# Designing a minibinder against MraZ

The surface covered by the binder on MraZ, a transcriptional regulator from Planctomycetota, ran from a group of helices onto neighbouring strands and loops. It mixed aromatic and aliphatic side chains with polar and charged ones. All structures and binding outcomes described here were inferred by computation, not observed in experiments.

Target sequence: MTDSFDLFLGEWPRTIDDRFRLSLPPEWVEPLAVDTANCTLAKERPGCLSLWNTKQWQGWLSNGVELLQSKIRSGRLDRRTESVQLVGRLLSTRHYTLPIAGRGRIAIPDAFREFLGVEPGGDVLIVGAAVCVEIWRPASWSQHIGDQMPGFRQLFDQLTE

Starting binder sequence, 63 residues: GKEEVMKKILEMAIEDPDIDVSELKKIADENDVDPAAVLEYATEDVGYDNIFVMNVLFKLVLD

Co-folded model of the target and the binder:
């Protein structure tokens, strides 16, 4: 069975070029592009984008789509229209499937550049987050690490129990 | 306030993406917090929208 996958672990500095492209760590290209020549970029939090195997991402996205379809089919939308539209907007706008070009390069689309908050020529940090890859503005990464230390003990306990 | 409640609900979803949504709904209802406001808080104020957590909040909003 080949459906077990390597975890994305590690940390690599990279530079965004003048066309907003960056090189992925070579060992991560194949896991991200399994069965395709592309990957899926998503907004994670300000200063952070995540990068996923597209097939895996679509599996998780379809759960949200199926939930939305189920609520629409129930016919109870009159008082819930704003909530359905909010969910639909988020499902439509927070991710983008993009190709992995030669030498493992990706181009960050315009709609995601402000969210990442890095200028061309600037540095990013590519971080393995086990199930996905993350692209961080360095200042946001430093702040995130400082903010997350208090909760790490509790999360770790849940994962090991 | 209401922001503290929304933060608590988000943190609970982050800590356990398999959480029973009825627990989150109970907290929101007891504090007069609209589930849609929690989703907006997570995505717009915090900017946190990991797909596992967002699926929990989608269930909360659409339930």
């Amino acid at each position: 069975m080949t459906d077990s996958f390597d975890l994305f672990l590690g940390e690599w500095p990279r530079t965004i070029d003048d066309r907003f492209r960056l090189s992925l760590p070579p060992e991560w290209v194949e896991p991200l592009a399994v069965d395709t020549a592309n990957c899926t970029l998503a907004k994670e939090r300000p200063g952070c984008l995540s990068l996923w195997n597209t097939k895996q991402w679509q599996g998780w996205l379809s759960n949200g789509v199926e939930l939305l379809q189920s609520k629409i089919r129930s016919g109870r939308l009159d008082r819930r229209t704003e909530s359905v539209q909010l969910v639909g907007r988020l499902l439509s706008t927070r991710h983008y499937t993009l190709p992995i070009a030669g030498r493992g390069r990706i181009a960050i689309p315009d709609a995601f550049r402000e969210f990442l908050g890095v200028e061309p020529g600037g540095d990013v940090l590519i971080v393995g987050a086990a199930v996905c890859v993350e692209i961080w503005r360095p200042a946001s990464w430093s702040q995130h690490i400082g903010d997350q230390m208090p909760g790490f003990r509790q999360l770790f306990d849940q994962l090991t129990e | 306030g209401k922001e503290e409640v929304m933060k608590k609900i988000l943190e609970m979803a982050i800590e356990d993406p398999d959480i029973d949504v009825s627990e989150l709904k109970k907290i929101a209802d007891e504090n007069d917090v609209d589930p849609a406001a929690v989703l907006e808080y997570a995505t717009e104020d915090v900017g946190y929208d990991n797909i596992f957590v967002m699926n929990v909040l989608f269930k909360l909003v659409l339930d």

A script chose the substitutions. Each variant was built on, and compared with, the best design so far, called the incumbent.

## Binder helices 4 and 1

The first variant changed N to D at position 55, in binder helix 4. The starting design could not be placed reliably on MraZ, so the asparagine had no assignable partners. The prediction was essentially unchanged, and the starting design stayed. Exchanging an amide for a carboxylate left the placement uncertain.

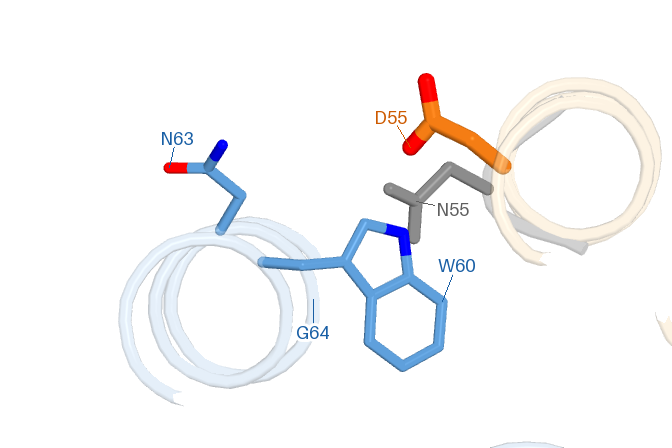
N to D at binder position 55, with the old side chain in gray, the new in orange, and target W60, N63 and G64 in blue. These views use one predicted model apiece and draw its polar contacts as dashes; the text follows the consensus of the predictions, so the two can differ.

In helix 1, the next substitution was E to N at position 15, where the glutamate likewise had no dependable contacts. This variant came out level with the incumbent and was not kept. The shorter, neutral side chain produced no settled binding mode.

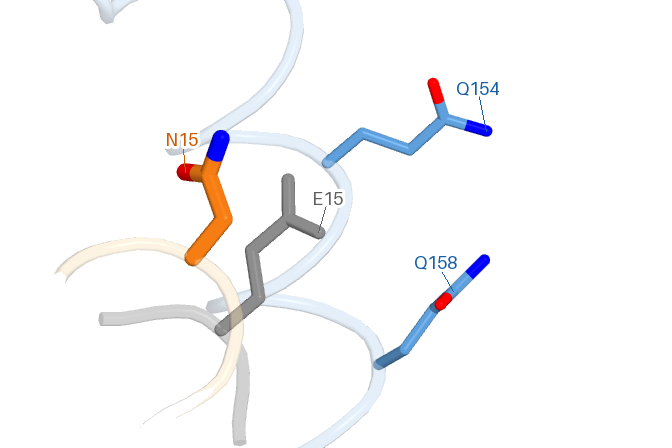
E to N at binder position 15, with target Q154 and Q158.

E to Q at position 15 removed the charge of the same unplaced glutamate while preserving its length. By the score, it was neither superior nor inferior. The binder still lacked a reliable position, and the glutamate stayed.

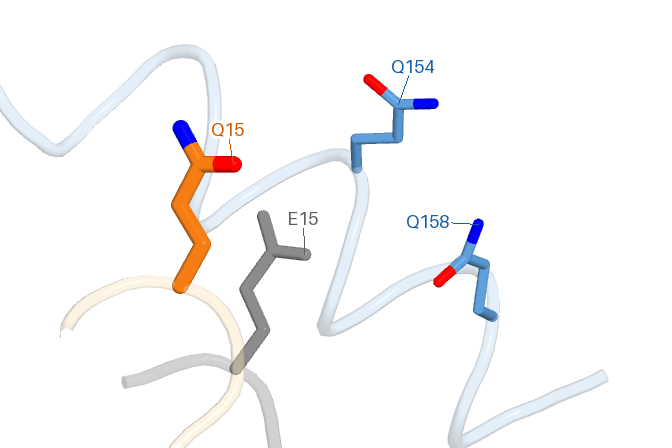
E to Q at binder position 15, with target Q154 and Q158.

E to M at position 15 replaced that glutamate with a flexible, nonpolar side chain. Again there was no appreciable predicted gain or loss, and the incumbent stood. With the docking still unresolved, no contacts were available to interpret.

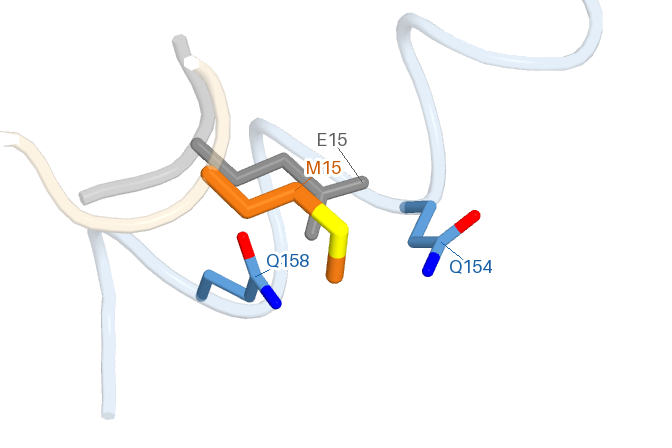
E to M at binder position 15, with target Q154 and Q158.

## The loop before binder helix 4

D to Y at position 49 put an aromatic ring in place of a loop aspartate that had no defined partners. The predicted gain was large, and this variant became the incumbent. The binder now had a definite placement, with its Y49 lying against target K43, R94 and F115. Y49 also made a hydrogen bond to target R94 and a backbone-to-backbone one with target E44. Tyrosine probably anchored the loop because its ring suited both phenylalanine and the hydrocarbon stems of basic residues, while its hydroxyl offered a polar partner.

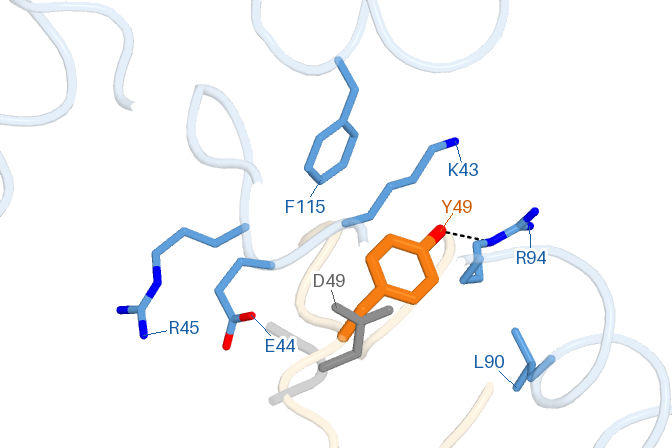
D to Y at binder position 49, with target K43, E44, R94 and F115 among the residues drawn.

## Binder helix 4 and its flanking loops

V to I at position 61 enlarged a residue that rested against target S83. The variant came out behind in the prediction and was dropped. Isoleucine kept that contact and added a backbone hydrogen bond to target R80, so the contacts did not explain the loss.

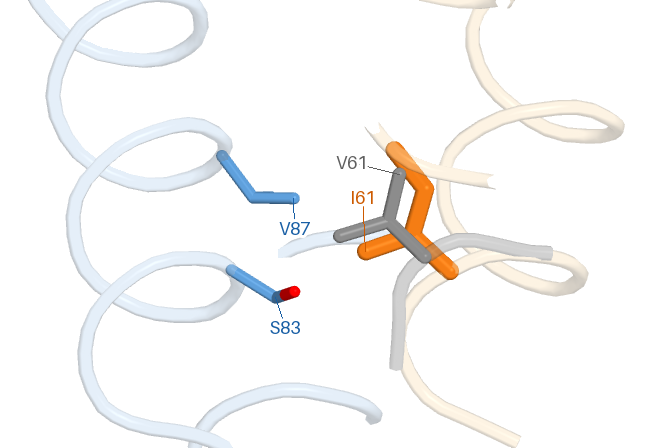
V to I at binder position 61, with target S83 and V87.

One variant combined Y to W at position 49 with L to W at position 62. The tyrosine had engaged target K43, E44, R94 and F115. The leucine had nestled among target L67, L68, K71, S83, V84 and V87, with backbone hydrogen bonds to K71 and R80. The pair was far inferior by the score and was discarded. The binder could no longer be placed with confidence. Either tryptophan may have been too bulky for its site, but their effects could not be separated.

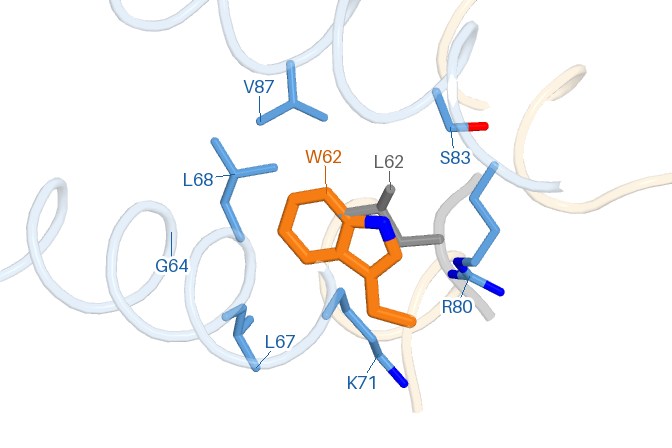
L to W at binder position 62, with target residues including L67, L68, K71 and V87.

At the binder's C terminus, D to T at position 63 replaced a residue that made a backbone hydrogen bond to target R80. A predicted loss followed, so the aspartate stayed. Threonine found no lasting partner, and binder L62 lost its contact with target S83. The negative charge may have helped hold the chain end near this basic part of MraZ.

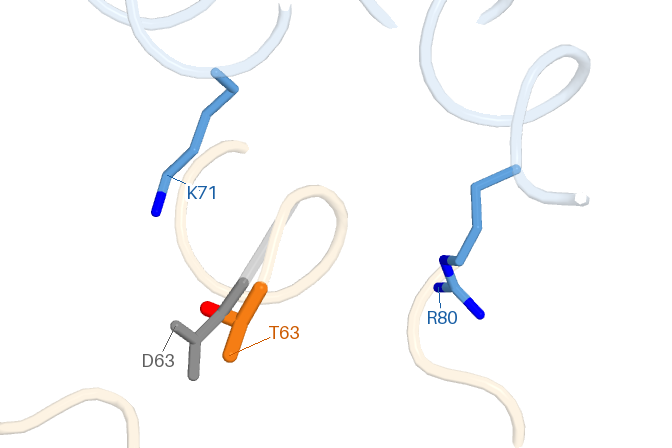
D to T at binder position 63, with target K71 and R80.

L to I at position 62 changed the branching of the leucine seated among target L67, L68, K71, S83, V84 and V87. This variant was inferior by the score and was set aside. Isoleucine kept the backbone hydrogen bond to target R80 but lost the one to K71, along with the packing against S83 and V84. The two side chains are equal in size, so the site appeared to select for shape as well as hydrophobicity.

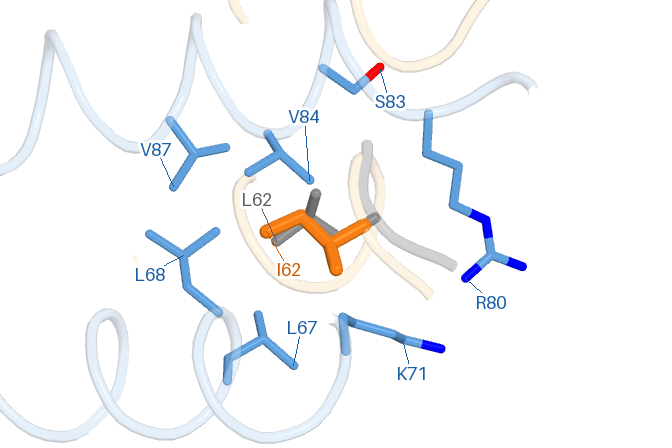
L to I at binder position 62, with target L67, L68, K71, R80, S83, V84 and V87.

D to H at position 63 put an imidazole on the terminal residue, whose backbone had bonded to target R80. The prediction put it behind the incumbent, which was retained. Histidine only grazed target K71, and binder L62 again came away from target S83. Two unlike replacements had thus disturbed the same neighbour, suggesting that aspartate helped position the end of the helix.

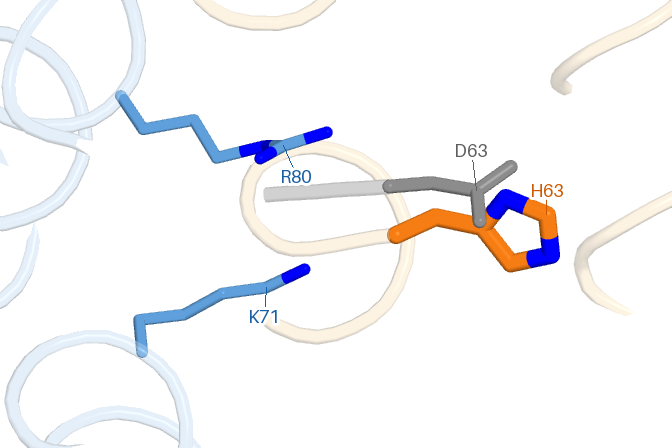
D to H at binder position 63, with target K71 and R80.

N to V at position 55 replaced an asparagine that, in this incumbent, lightly brushed target W60, N63 and G64. The result was a large predicted loss, and the substitution was rejected. The model no longer gave a trustworthy placement. Valine has no side-chain hydrogen-bonding group and branches close to the backbone, and either feature might have unsettled this part of the helix.

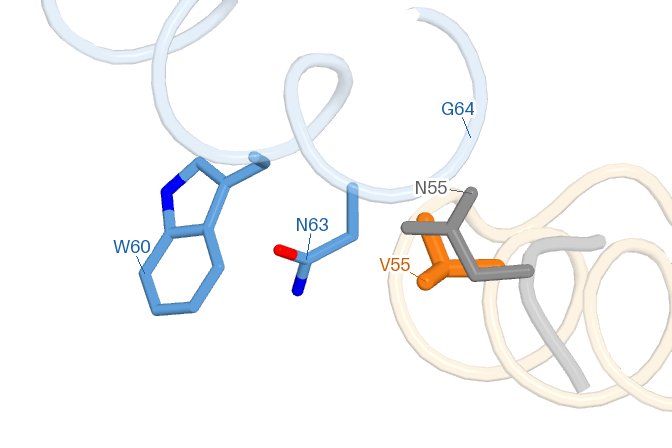
N to V at binder position 55, with target W60, N63 and G64.

## Binder helix 3 and the following loop

A to L at position 36 extended a helix 3 residue that scarcely reached target S83 and L86. The variant came out ahead in the prediction and became the incumbent. Leucine settled against target S83. Elsewhere, binder Y49 gained a contact with target L90, while binder E40 lost one with target L86. The longer side chain probably filled spare room and adjusted how the binder sat.

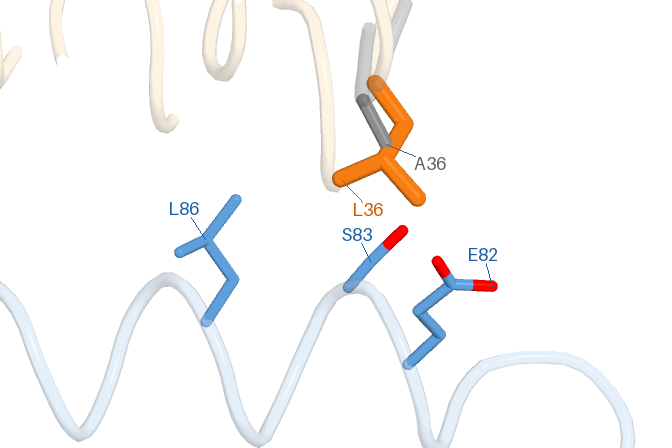
A to L at binder position 36, with target E82, S83 and L86.

Y to F at position 48 removed the hydroxyl from a ring that lay against target R45. The two designs were about even by the score, and tyrosine remained. Phenylalanine leaned on the same arginine, suggesting that the ring supplied most of what this position contributed.

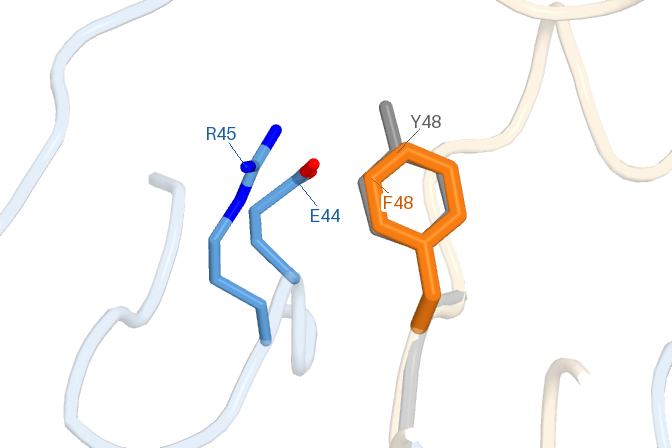
Y to F at binder position 48, with target E44 and R45.

## The binder helices and the helical face of MraZ

N to D at position 55 was tried again, now that the asparagine made a hydrogen bond to the backbone of target W60. This time it brought a predicted gain and was carried forward. Aspartate also bonded to W60, apparently through the tryptophan side chain, whose ring NH could donate to a carboxylate. A useful polar contact here would also fit the loss with valine. The same substitution had made no difference in the starting design, probably because there was no settled interface to refine.

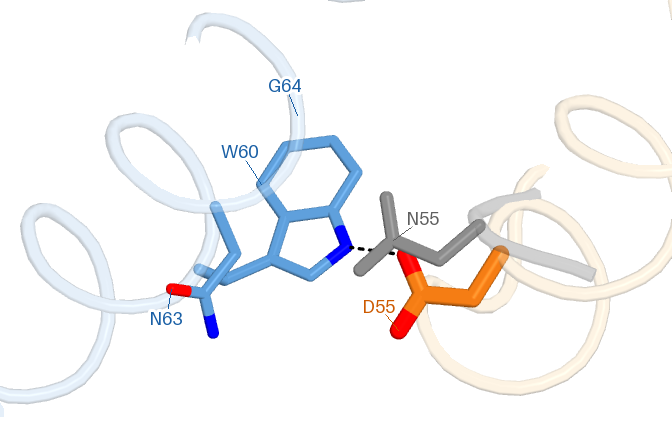
N to D at binder position 55, with target W60, N63 and G64.

V to A at position 61 trimmed the valine that rested on target S83. The prediction showed a near tie, leaving the incumbent in place. Alanine made a backbone hydrogen bond to S83 instead of packing against it, and binder Y48 lost a hydrogen bond to target R45. These small changes may have offset one another.

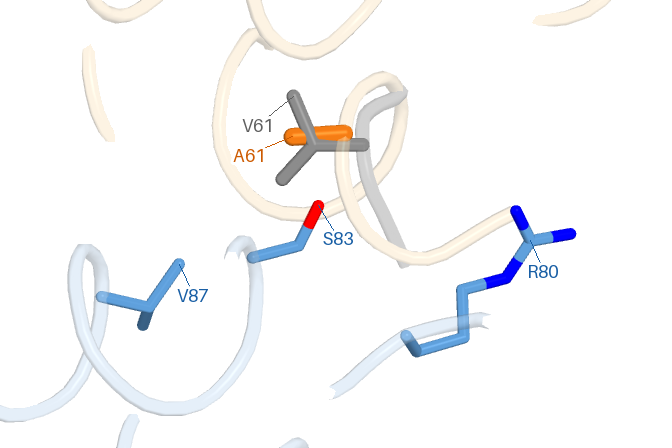
V to A at binder position 61, with target R80, S83 and V87.

The next variant paired M to I at position 6 with V to A at position 61. The methionine, in helix 1, had no persistent contact with MraZ, while the valine touched target S83. Superior by the score, this design became the incumbent with both substitutions. Binder A61 again made its backbone bond to target S83, binder Y48 again lost its bond to target R45, and the new isoleucine had no steady target partner.

Because alanine alone had been neutral, the comparison pointed to position 6, acting either independently or together with position 61. The contacts did not explain how, although better packing within the binder was one possibility.

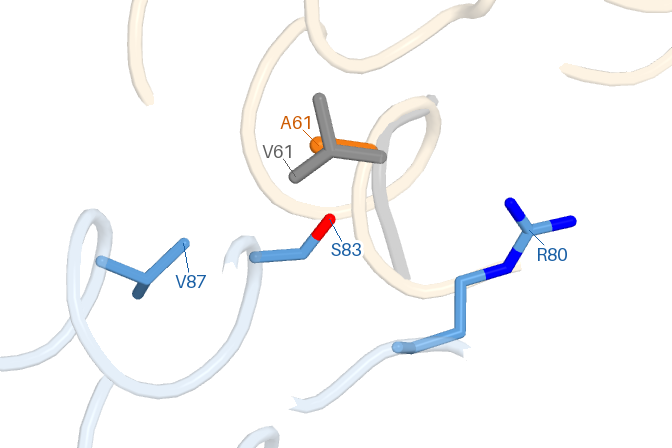
V to A at binder position 61, shown with target R80, S83 and V87.

L to S at position 36 put a small polar residue in place of a leucine that by now lay across target E82, S83 and L86. The variant fell far behind in the prediction and was not kept. Serine made only glancing contact with S83 and L86. As with the original alanine, it probably lacked the nonpolar bulk to fill the space between the helices.

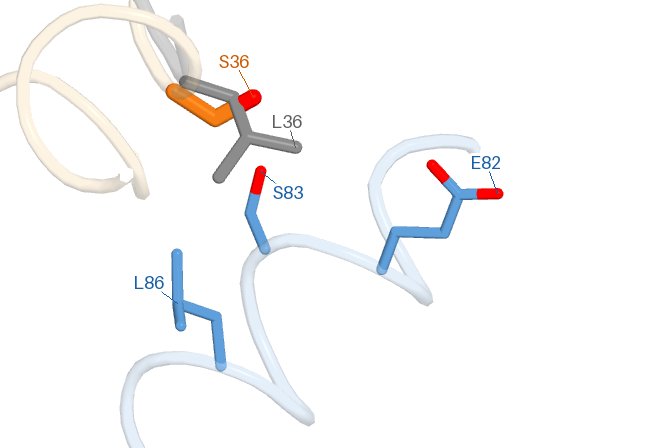
L to S at binder position 36, with target E82, S83 and L86.

I to W at position 51 enlarged a helix 4 residue that fitted against target W52, W57 and W60 and made a backbone hydrogen bond to W60. The outcome was a predicted loss, and isoleucine stayed. Tryptophan kept the other contacts but no longer reached target W57. Binder F52 also parted from target W52, and binder D55 lost its bond to target W60. The large ring probably pushed its neighbours away from this aromatic cluster.

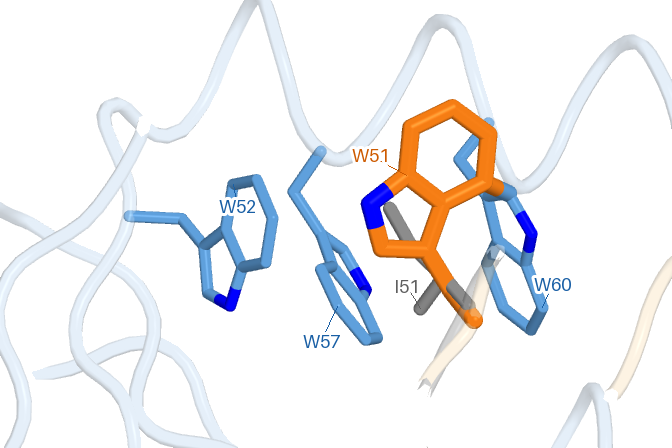
I to W at binder position 51, with target W52, W57 and W60.

L to E at position 36 introduced a negative charge where leucine met target E82, S83 and L86. By the score it was far inferior, and the incumbent held. Glutamate touched S83 and hydrogen-bonded to it, but sat close to the like charge of E82. Farther away, binder I51 lost its backbone bond to target W60, and binder K59 lost contact with target L67. Repulsion probably outweighed the new bond and shifted the binder.

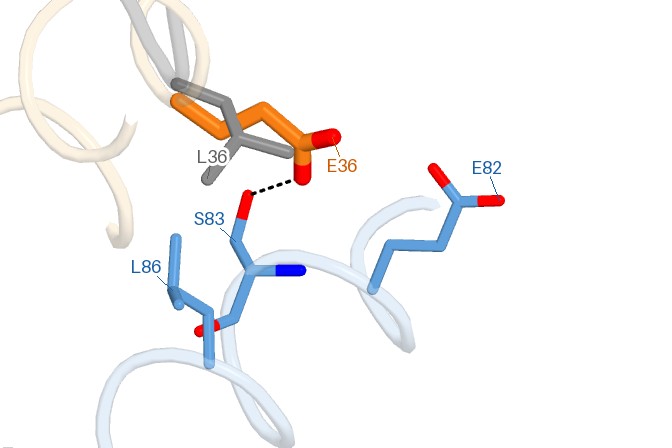
L to E at binder position 36, with target E82, S83 and L86.

## The whole interface

The best design overall carried M to I at position 6, A to L at position 36, D to Y at position 49, N to D at position 55 and V to A at position 61. It came out far ahead of the start in the prediction, with a confidently modelled interface.

Final binder sequence: GKEEVIKKILEMAIEDPDIDVSELKKIADENDVDPLAVLEYATEDVGYYNIFVMDVLFKLALD

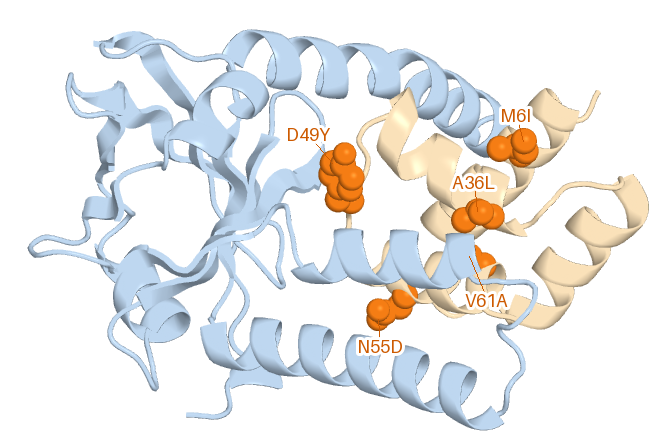
The final complex, with MraZ in pale blue, the binder in pale orange and the side chains that differ from the start as orange spheres.

In the binder's loop, the predictions favored tyrosine at position 49, where it combined packing against target K43, L90, R94 and F115 with hydrogen bonds to E44 and R94. Either tyrosine or phenylalanine served at position 48 against target R45, and binder N50 added a bond to target E44.

On helix 3, they favored leucine at position 36 over small or acidic side chains. Binder L39 and T43 extended this face toward target L90, although neither was varied.

On helix 4, they favored isoleucine at position 51 against the target's tryptophans, aspartate at position 55 as a partner for target W60, and leucine at position 62 among the target's helices. Alanine or valine suited position 61, with the best design pairing alanine with isoleucine at position 6, outside the interface. Binder F52, F58 and K59 supplied further packing but were not varied.

The predictions argued against tryptophan at position 51, tryptophans at positions 49 and 62 together, valine at position 55, isoleucine at position 61 or 62, and threonine or histidine in place of the terminal aspartate. Overall, they favored a tyrosine anchor and closely fitted nonpolar side chains, supported by hydrogen bonds and with no negative charge facing target E82.